A nanobody against a DUF600 family protein

The target was a DUF600 family protein from an unclassified Agarivorans.

Target sequence: MDQNSVELLQKIFEIIDSDLSSKGFDYLRFEYSCLRWDGLGMKECSLTFHDDEGLHEDCSIEDHKIHFLFDDLHREMKDRGEDWKSCFIIFEQGKVKTRFGYEENPPPW

Starting nanobody, numbered sequentially along the chain: QVQLQESGGGLVQAGGSLRLSCAASGSTSSFLGAGWYRQAPGKQREFVAISFGGTPRYAGSVKGRFTISRDNAKNTVYLQMNSLEPEDTAVYYCNVIVINEDYWGQGTQVTVSA

Co-folded model of the target and the binder:
Amino acid sequence: MDQNSVELLQKIFEIIDSDLSSKGFDYLRFEYSCLRWDGLGMKECSLTFHDDEGLHEDCSIEDHKIHFLFDDLHREMKDRGEDWKSCFIIFEQGKVKTRFGYEENPPPW
Amino acid sequence: QVQLQESGGGLVQAGGSLRLSCAASGSTSSFLGAGWYRQAPGKQREFVAISFGGTPRYAGSVKGRFTISRDNAKNTVYLQMNSLEPEDTAVYYCNVIVINEDYWGQGTQVTVSA
């Protein structure tokens, strides 16, 4: 993965971490998903996280810059031949991992 | 690439304190954060603490007793361990976190006697 894409992913992670911390959550695990339907001009992003009180699903990030950063990430990677349709940022056991899917997503409805 | 060297482990009586250090050397590429893990005999490695620049996070079993900190000028990560209990006995590993990769030290033994 090129340096620009790594830097964009780091900024995205920092926004997620800052949002959860500002809300007082001591998360143990999270998964942030960004699904794209370029033919529909649609994007669906979702946060699920786990803390010592339990599972929190379908959460949103208040800092809207995260959406622009994902668009920048997609453009940067697509220019290098990686036209992903889904991106997952996963924090678990102190590790941060990403996963990209290149298959079209099922319709959101 | 990054090399990590832990130090500060040892034998301590229950109720005592230790300060672990982790010196990072090598490449200076940006890191997301740093953390501490531990592995007791016969158990899987478990999370202890992590810091990504904001509020640090801790495993429930060490919250309130352990404090992670970082000295960027020295490229060093610390773990202050207070009110130690025999159940804290383990090899402690430091870790530097990068997207999709991480770097680990060789570990330092902490032994807490009753």

All structures and binding changes came from computational assessment of predicted interfaces, and none was measured.

The first design combined N100Q and D102N in CDR3, and was predicted to bind far worse than the start. Binder Asn100 had hydrogen-bonded with target Val96 and Thr98, while binder Asp102 formed a salt bridge with target Lys95. The variant could not be placed reliably, but a longer amide and a lost charge could each have been costly.

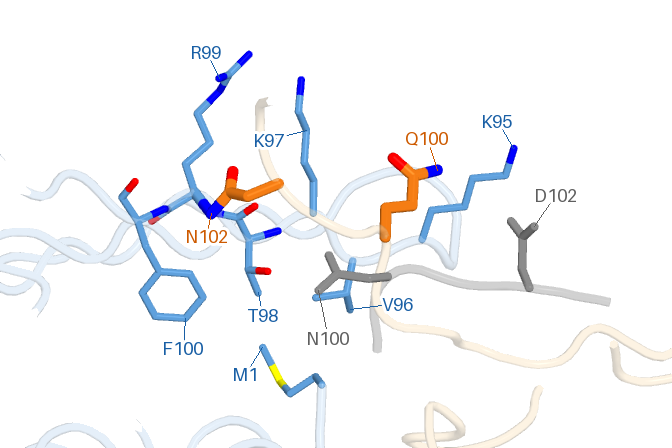
N100Q and D102N near target Lys95, Val96 and Thr98, with old side chains gray, new ones orange and target residues blue. Throughout, dashed lines are the polar contacts of just the one model drawn; only those that persist from model to model count as bonds in the text.

With L32Q, F52I and I97R, computed affinity declined steeply relative to the parent sequence, and no dependable binding mode emerged. The original residues had together covered target Phe13, Phe91 and Val96, a nonpolar patch probably ill suited to glutamine or arginine.

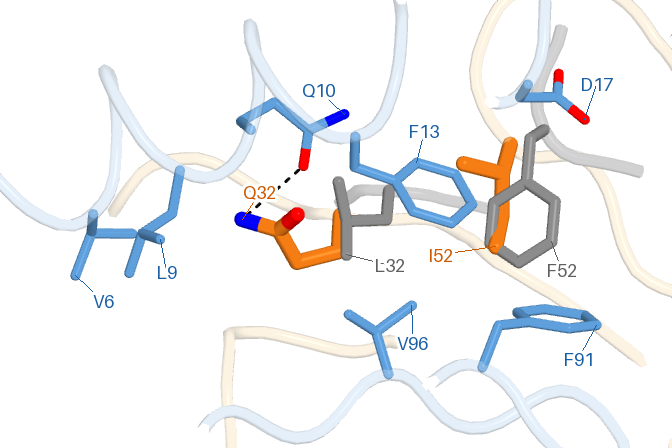
F52I and L32Q near target Phe13, Phe91 and Val96.

Modelling G53S, T55S and R57K in CDR2 suggested better binding, and this became the parent sequence. Binder Arg57 had rested against target Asp26 and Tyr27; lysine formed a salt bridge with the former, hydrogen-bonded to the latter's backbone and reached target Phe91. The serines only grazed target Glu14 and Ser21, making lysine a plausible but unproven source of the gain.

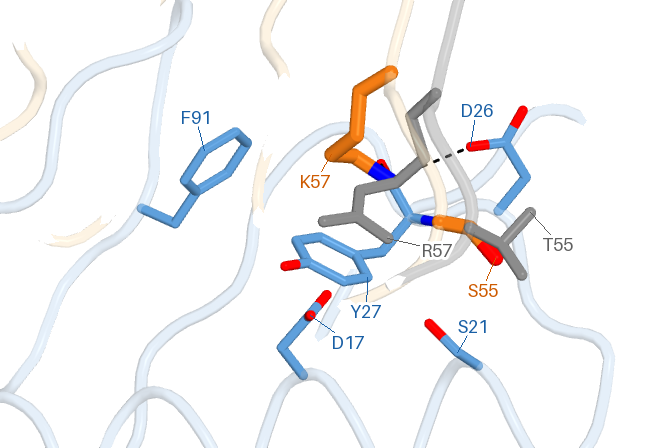
R57K and T55S near target Ser21, Asp26 and Tyr27.

The G54P and S55Y variant was expected to lose affinity. Tyrosine leaned on target Ser21 more than serine had, and proline, like glycine, only brushed target Asp17. These contacts did not explain the loss, although proline may have strained the loop.

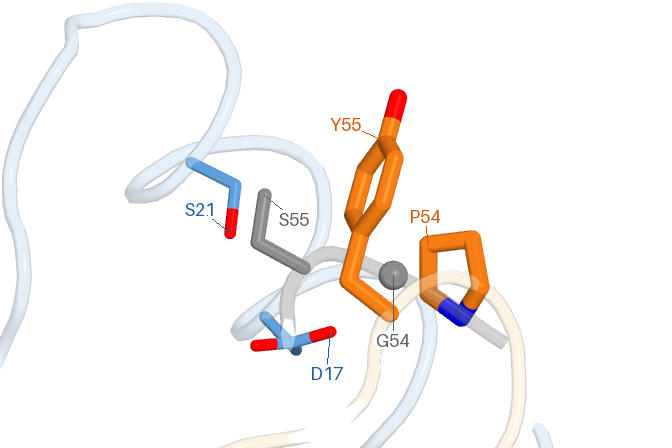
S55Y and G54P near target Asp17 and Ser21.

S30K with I99D made the nanobody bind far worse in the model, leaving its placement uncertain. Binder Ser30 had hydrogen-bonded to target Gln3 and Gln10. Binder Ile99 had lain against target Leu9 and Val96, where burying a carboxylate would probably be costly.

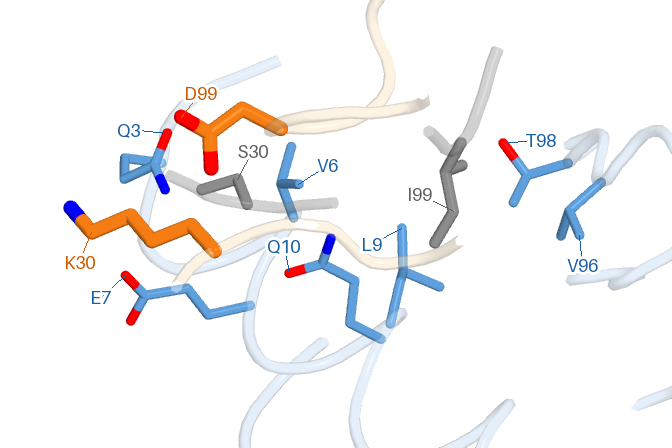
I99D and S30K, overlaid on the parent pose, near target Gln3, Leu9 and Val96.

In silico, the affinity of the F31L, I50P and K57R variant declined. Binder position 31 remained marginal, but proline gave up isoleucine's contacts with target Phe91 and Gly94, and arginine lacked lysine's salt bridge to target Asp26. This fitted a preference for lysine without isolating it.

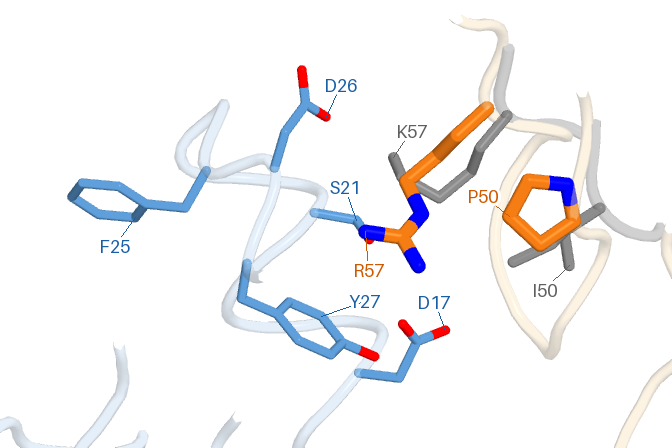
K57R and I50P near target Asp26 and Tyr27, with the old binder overlaid on the new pose.

Calculations on F52V, K57R and I99H pointed to much poorer binding and gave no trustworthy complex. Binder Phe52 had covered target Phe13 and Phe91, which valine may have been too short to reach. The other mutations put a salt bridge and nonpolar packing at risk.

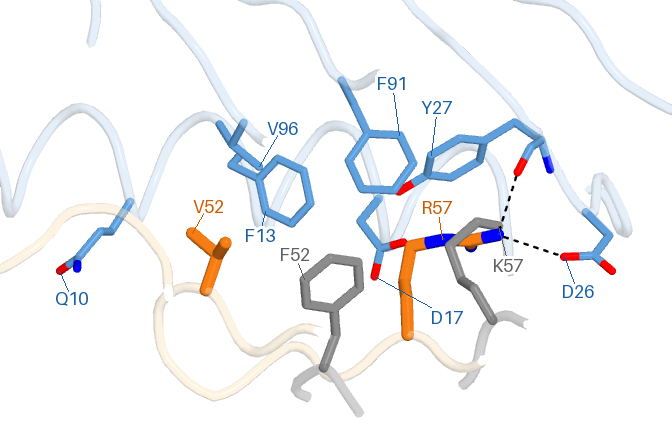
K57R and F52V near target Phe13, Asp26 and Phe91.

The L32F, N100Y and D102S design was predicted to lose much of its affinity, and its orientation was unresolved. Binder Leu32 had fitted against target Gln10, Phe13 and Val96, and binder Asn100 along the target strand. Aromatic rings may have crowded both sites, while serine could not keep the salt bridge to target Lys95.

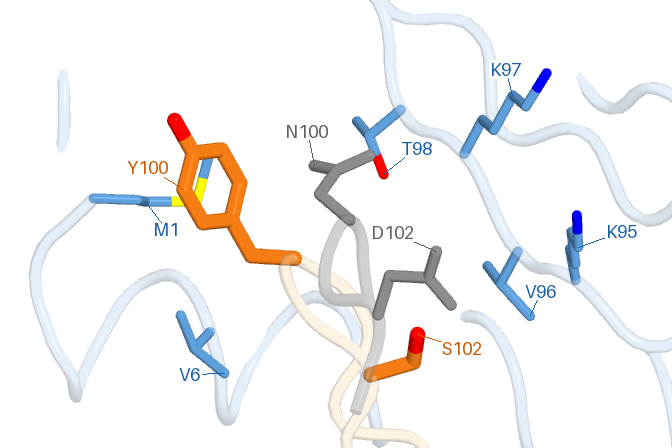
N100Y and D102S near target Lys95 through Thr98.

Together, I50S, K57L and N100H made predicted binding far worse. No reliable structure showed why, but leucine could not pair with target Asp26, serine offered little nonpolar surface to target Phe91, and histidine may have disturbed bonding to target Thr98.

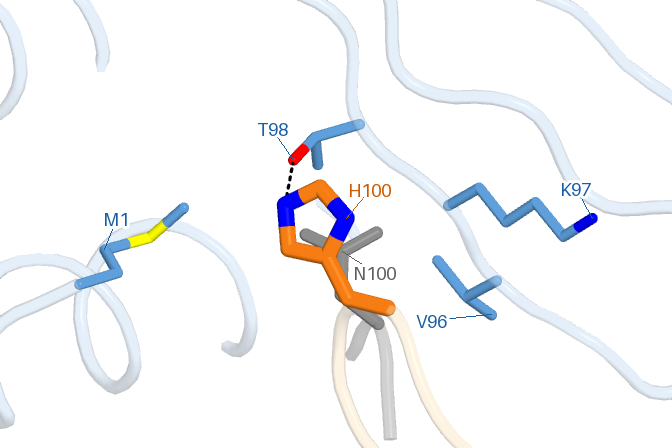
N100H near target Val96, Lys97 and Thr98.

For L32S with I99D, computed affinity fell far below that of the parent sequence, and no convincing complex formed. Both original side chains had met target Val96 and the neighboring helix, so polar replacements presumably weakened the hydrophobic center of the interface.

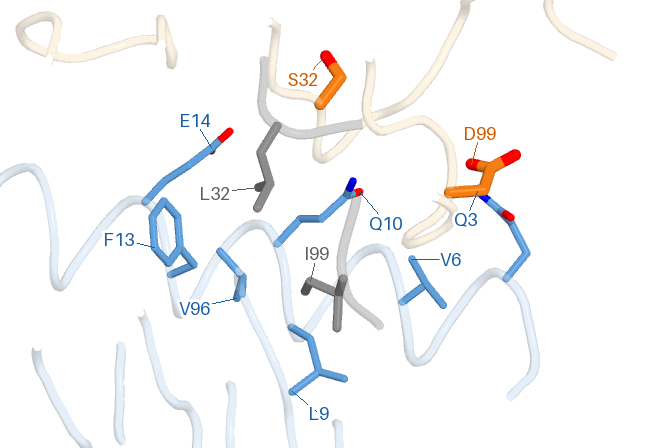
I99D and L32S, overlaid on the parent pose, near target Leu9, Phe13 and Val96.

Modelling I97P alone suggested much better binding, and the mutation was carried forward. Isoleucine had only skimmed target Gly94 and Val96, and proline skimmed just Gly94. Binder Ser29 gained a backbone hydrogen bond to target Gln10, but other contacts disappeared. The contacts did not account for so large a gain; proline may have held CDR3 in a favorable shape.

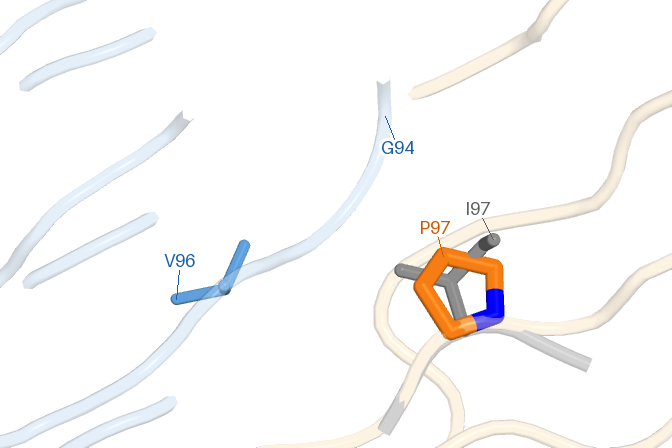
I97P near target Gly94 and Val96.

The F52Y variant was expected to lose affinity sharply. Tyrosine kept phenylalanine's contacts with target Phe13 and Phe91 and added a hydrogen bond to the backbone of target Gly94. That bond perhaps failed to repay the cost of taking a hydroxyl out of water into a nonpolar site.

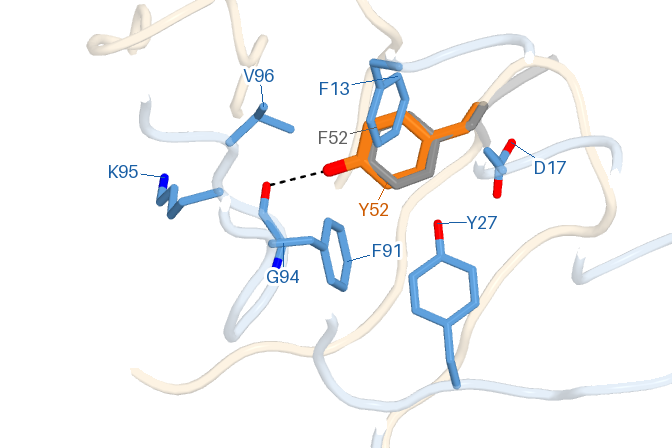
F52Y near target Phe13, Phe91 and Gly94.

N100Y alone made modelled binding far worse. Asparagine had paired backbone to backbone with target Val96, lain against target Lys97 and hydrogen-bonded to target Thr98. Tyrosine held no lasting contact, and binder Leu32 also left target Phe13 and Val96. The ring apparently did not fit along the strand.

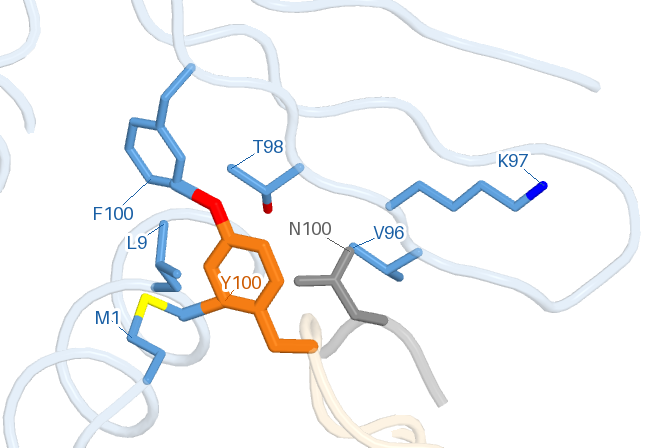
N100Y near target Val96, Lys97 and Thr98.

In silico, affinity dropped steeply with S30E, G54K and I99E, and the binder had no settled position. A charge again replaced binder Ile99 beside target Leu9. Lysine might also have upset the backbone hydrogen bond from binder Gly54 to target Asp17.

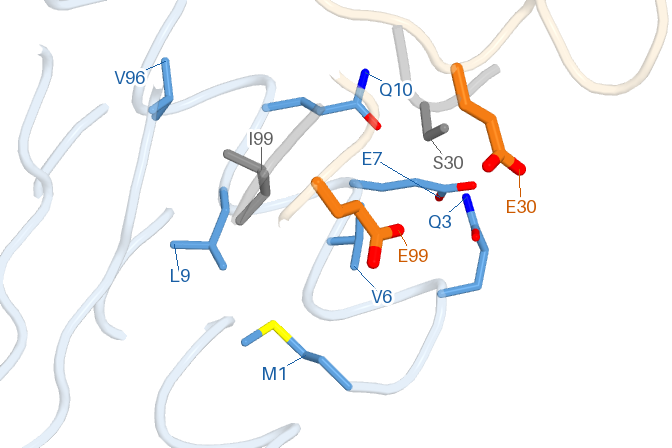
I99E and S30E, overlaid on the parent pose, near target Val6, Leu9 and Gln10.

Calculations on N95R with E101R indicated much poorer binding. Both original residues had made only glancing contact. Binder Arg95 now met target Lys95 and bonded to the backbone of target Gly94, while binder Arg101 found no stable partner. Positive charge beside the target's lysines may have outweighed the added contact.

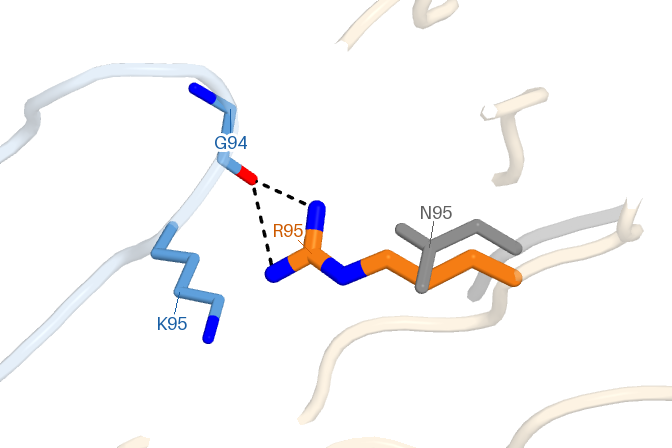
N95R near target Gly94 and Lys95.

The G54S variant was predicted to keep roughly the affinity of the parent sequence, and was not retained. Serine hydrogen-bonded to target Asp17 where the glycine backbone had done so, apparently an even exchange.

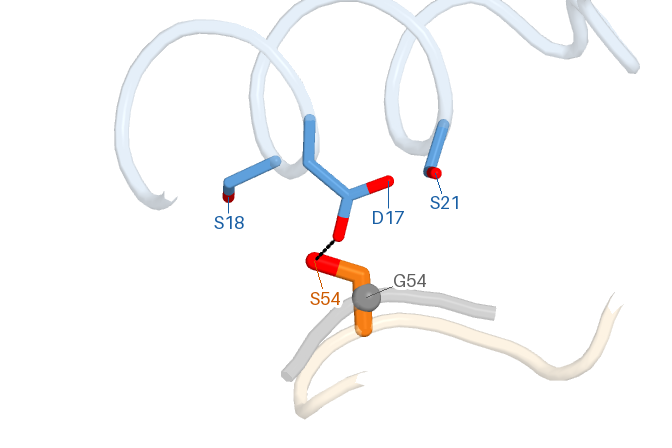
G54S near target Asp17, Ser18 and Ser21.

S30I with G54R made the nanobody bind far worse in the model. Isoleucine reached target Val6, whereas serine had only grazed target Gln10. Arginine lost glycine's hydrogen bond to target Asp17 and merely brushed target Ser18 and Ser22, making it the likelier, though unconfirmed, cause.

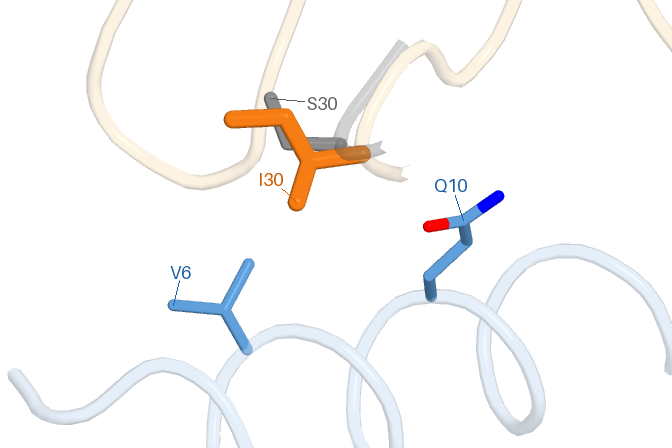
S30I near target Val6 and Gln10.

Computed affinity improved with F52L, S53A and N100D, and all were kept. Leucine preserved the packing against target Phe13 and Phe91 and extended it to target Asp17, while alanine stayed peripheral. Aspartate retained asparagine's hydrogen bonds and added one through its backbone to target Lys97, whose positive charge may also have suited it. The separate contributions were unresolved.

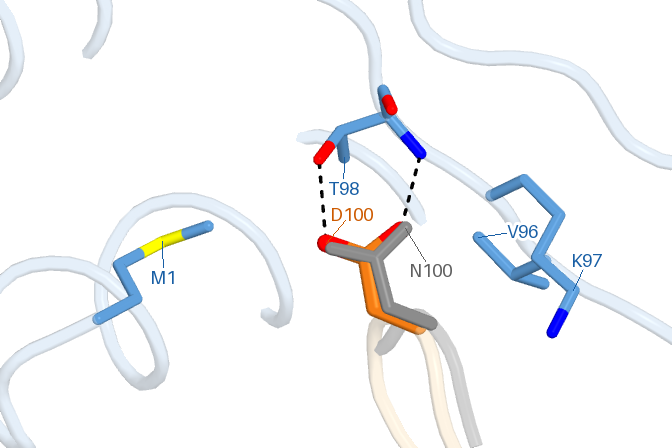
N100D near target Val96, Lys97 and Thr98.

Modelling S30L with G54S suggested better binding, and both were adopted. Leucine replaced a faint contact at target Gln10 with packing against target Val6. Binder Ser54 took over glycine's bonding to target Asp17, and binder Asn95 gained a hydrogen bond to target Lys95. Since G54S alone had been neutral, leucine probably mattered more, although the parent sequence had since changed.

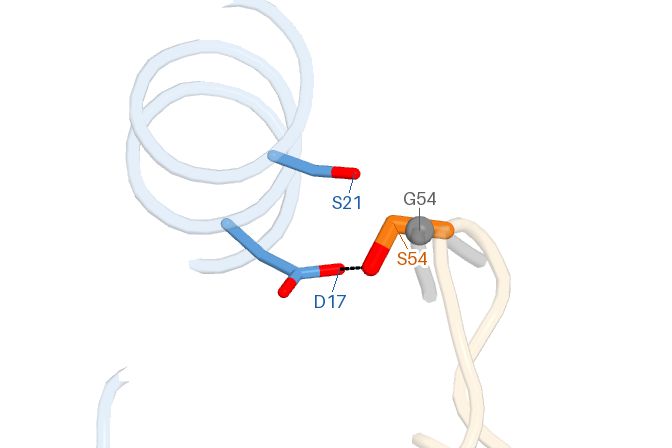
G54S near target Asp17 and Ser21.

This last design was the best overall, with a confidently modelled interface and far better predicted binding than the start. It differed from the starting nanobody by S30L, F52L, G53A, G54S, T55S, R57K, I97P and N100D.

Final sequence: QVQLQESGGGLVQAGGSLRLSCAASGSTSLFLGAGWYRQAPGKQREFVAISLASSPKYAGSVKGRFTISRDNAKNTVYLQMNSLEPEDTAVYYCNVPVIDEDYWGQGTQVTVSA

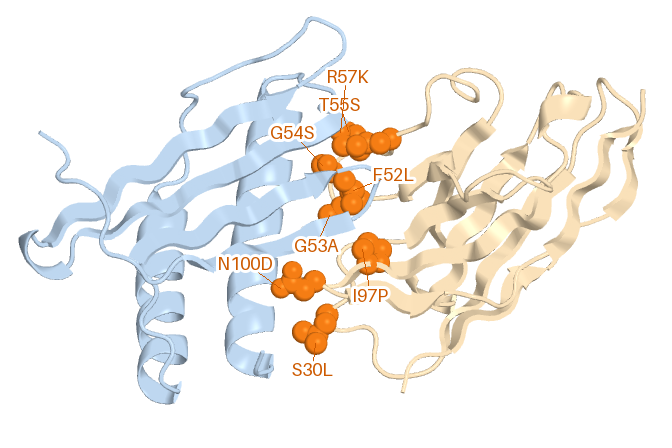
The final complex, with the target pale blue, the binder pale orange and side chains that differ from the start as orange spheres.

The predictions favored a binder with an aliphatic center, in which Leu30, Leu32, Leu52 and Ile99 covered target Val6, Leu9, Phe13, Phe91 and Val96. Around it they favored matched polar groups: binder Asp100 along target Val96 to Thr98, binder Asp102 opposite target Lys95, binder Lys57 and Lys63 opposite target Asp26, and binder Ser54 and Ser55 beside target Asp17 and Ser21. Proline at binder position 97 gave the clearest individual gain despite making little contact.

The clearest things to avoid in the binder were tyrosines at positions 52 and 100, each predicted to be very damaging alone. Combined mutations also argued, less directly, against polar or charged residues at 32 and 99, proline or long basic side chains at 54, loss of the charge at 102, and added arginines in CDR3. An extra hydrogen bond or a larger side chain did not by itself ensure better predicted binding.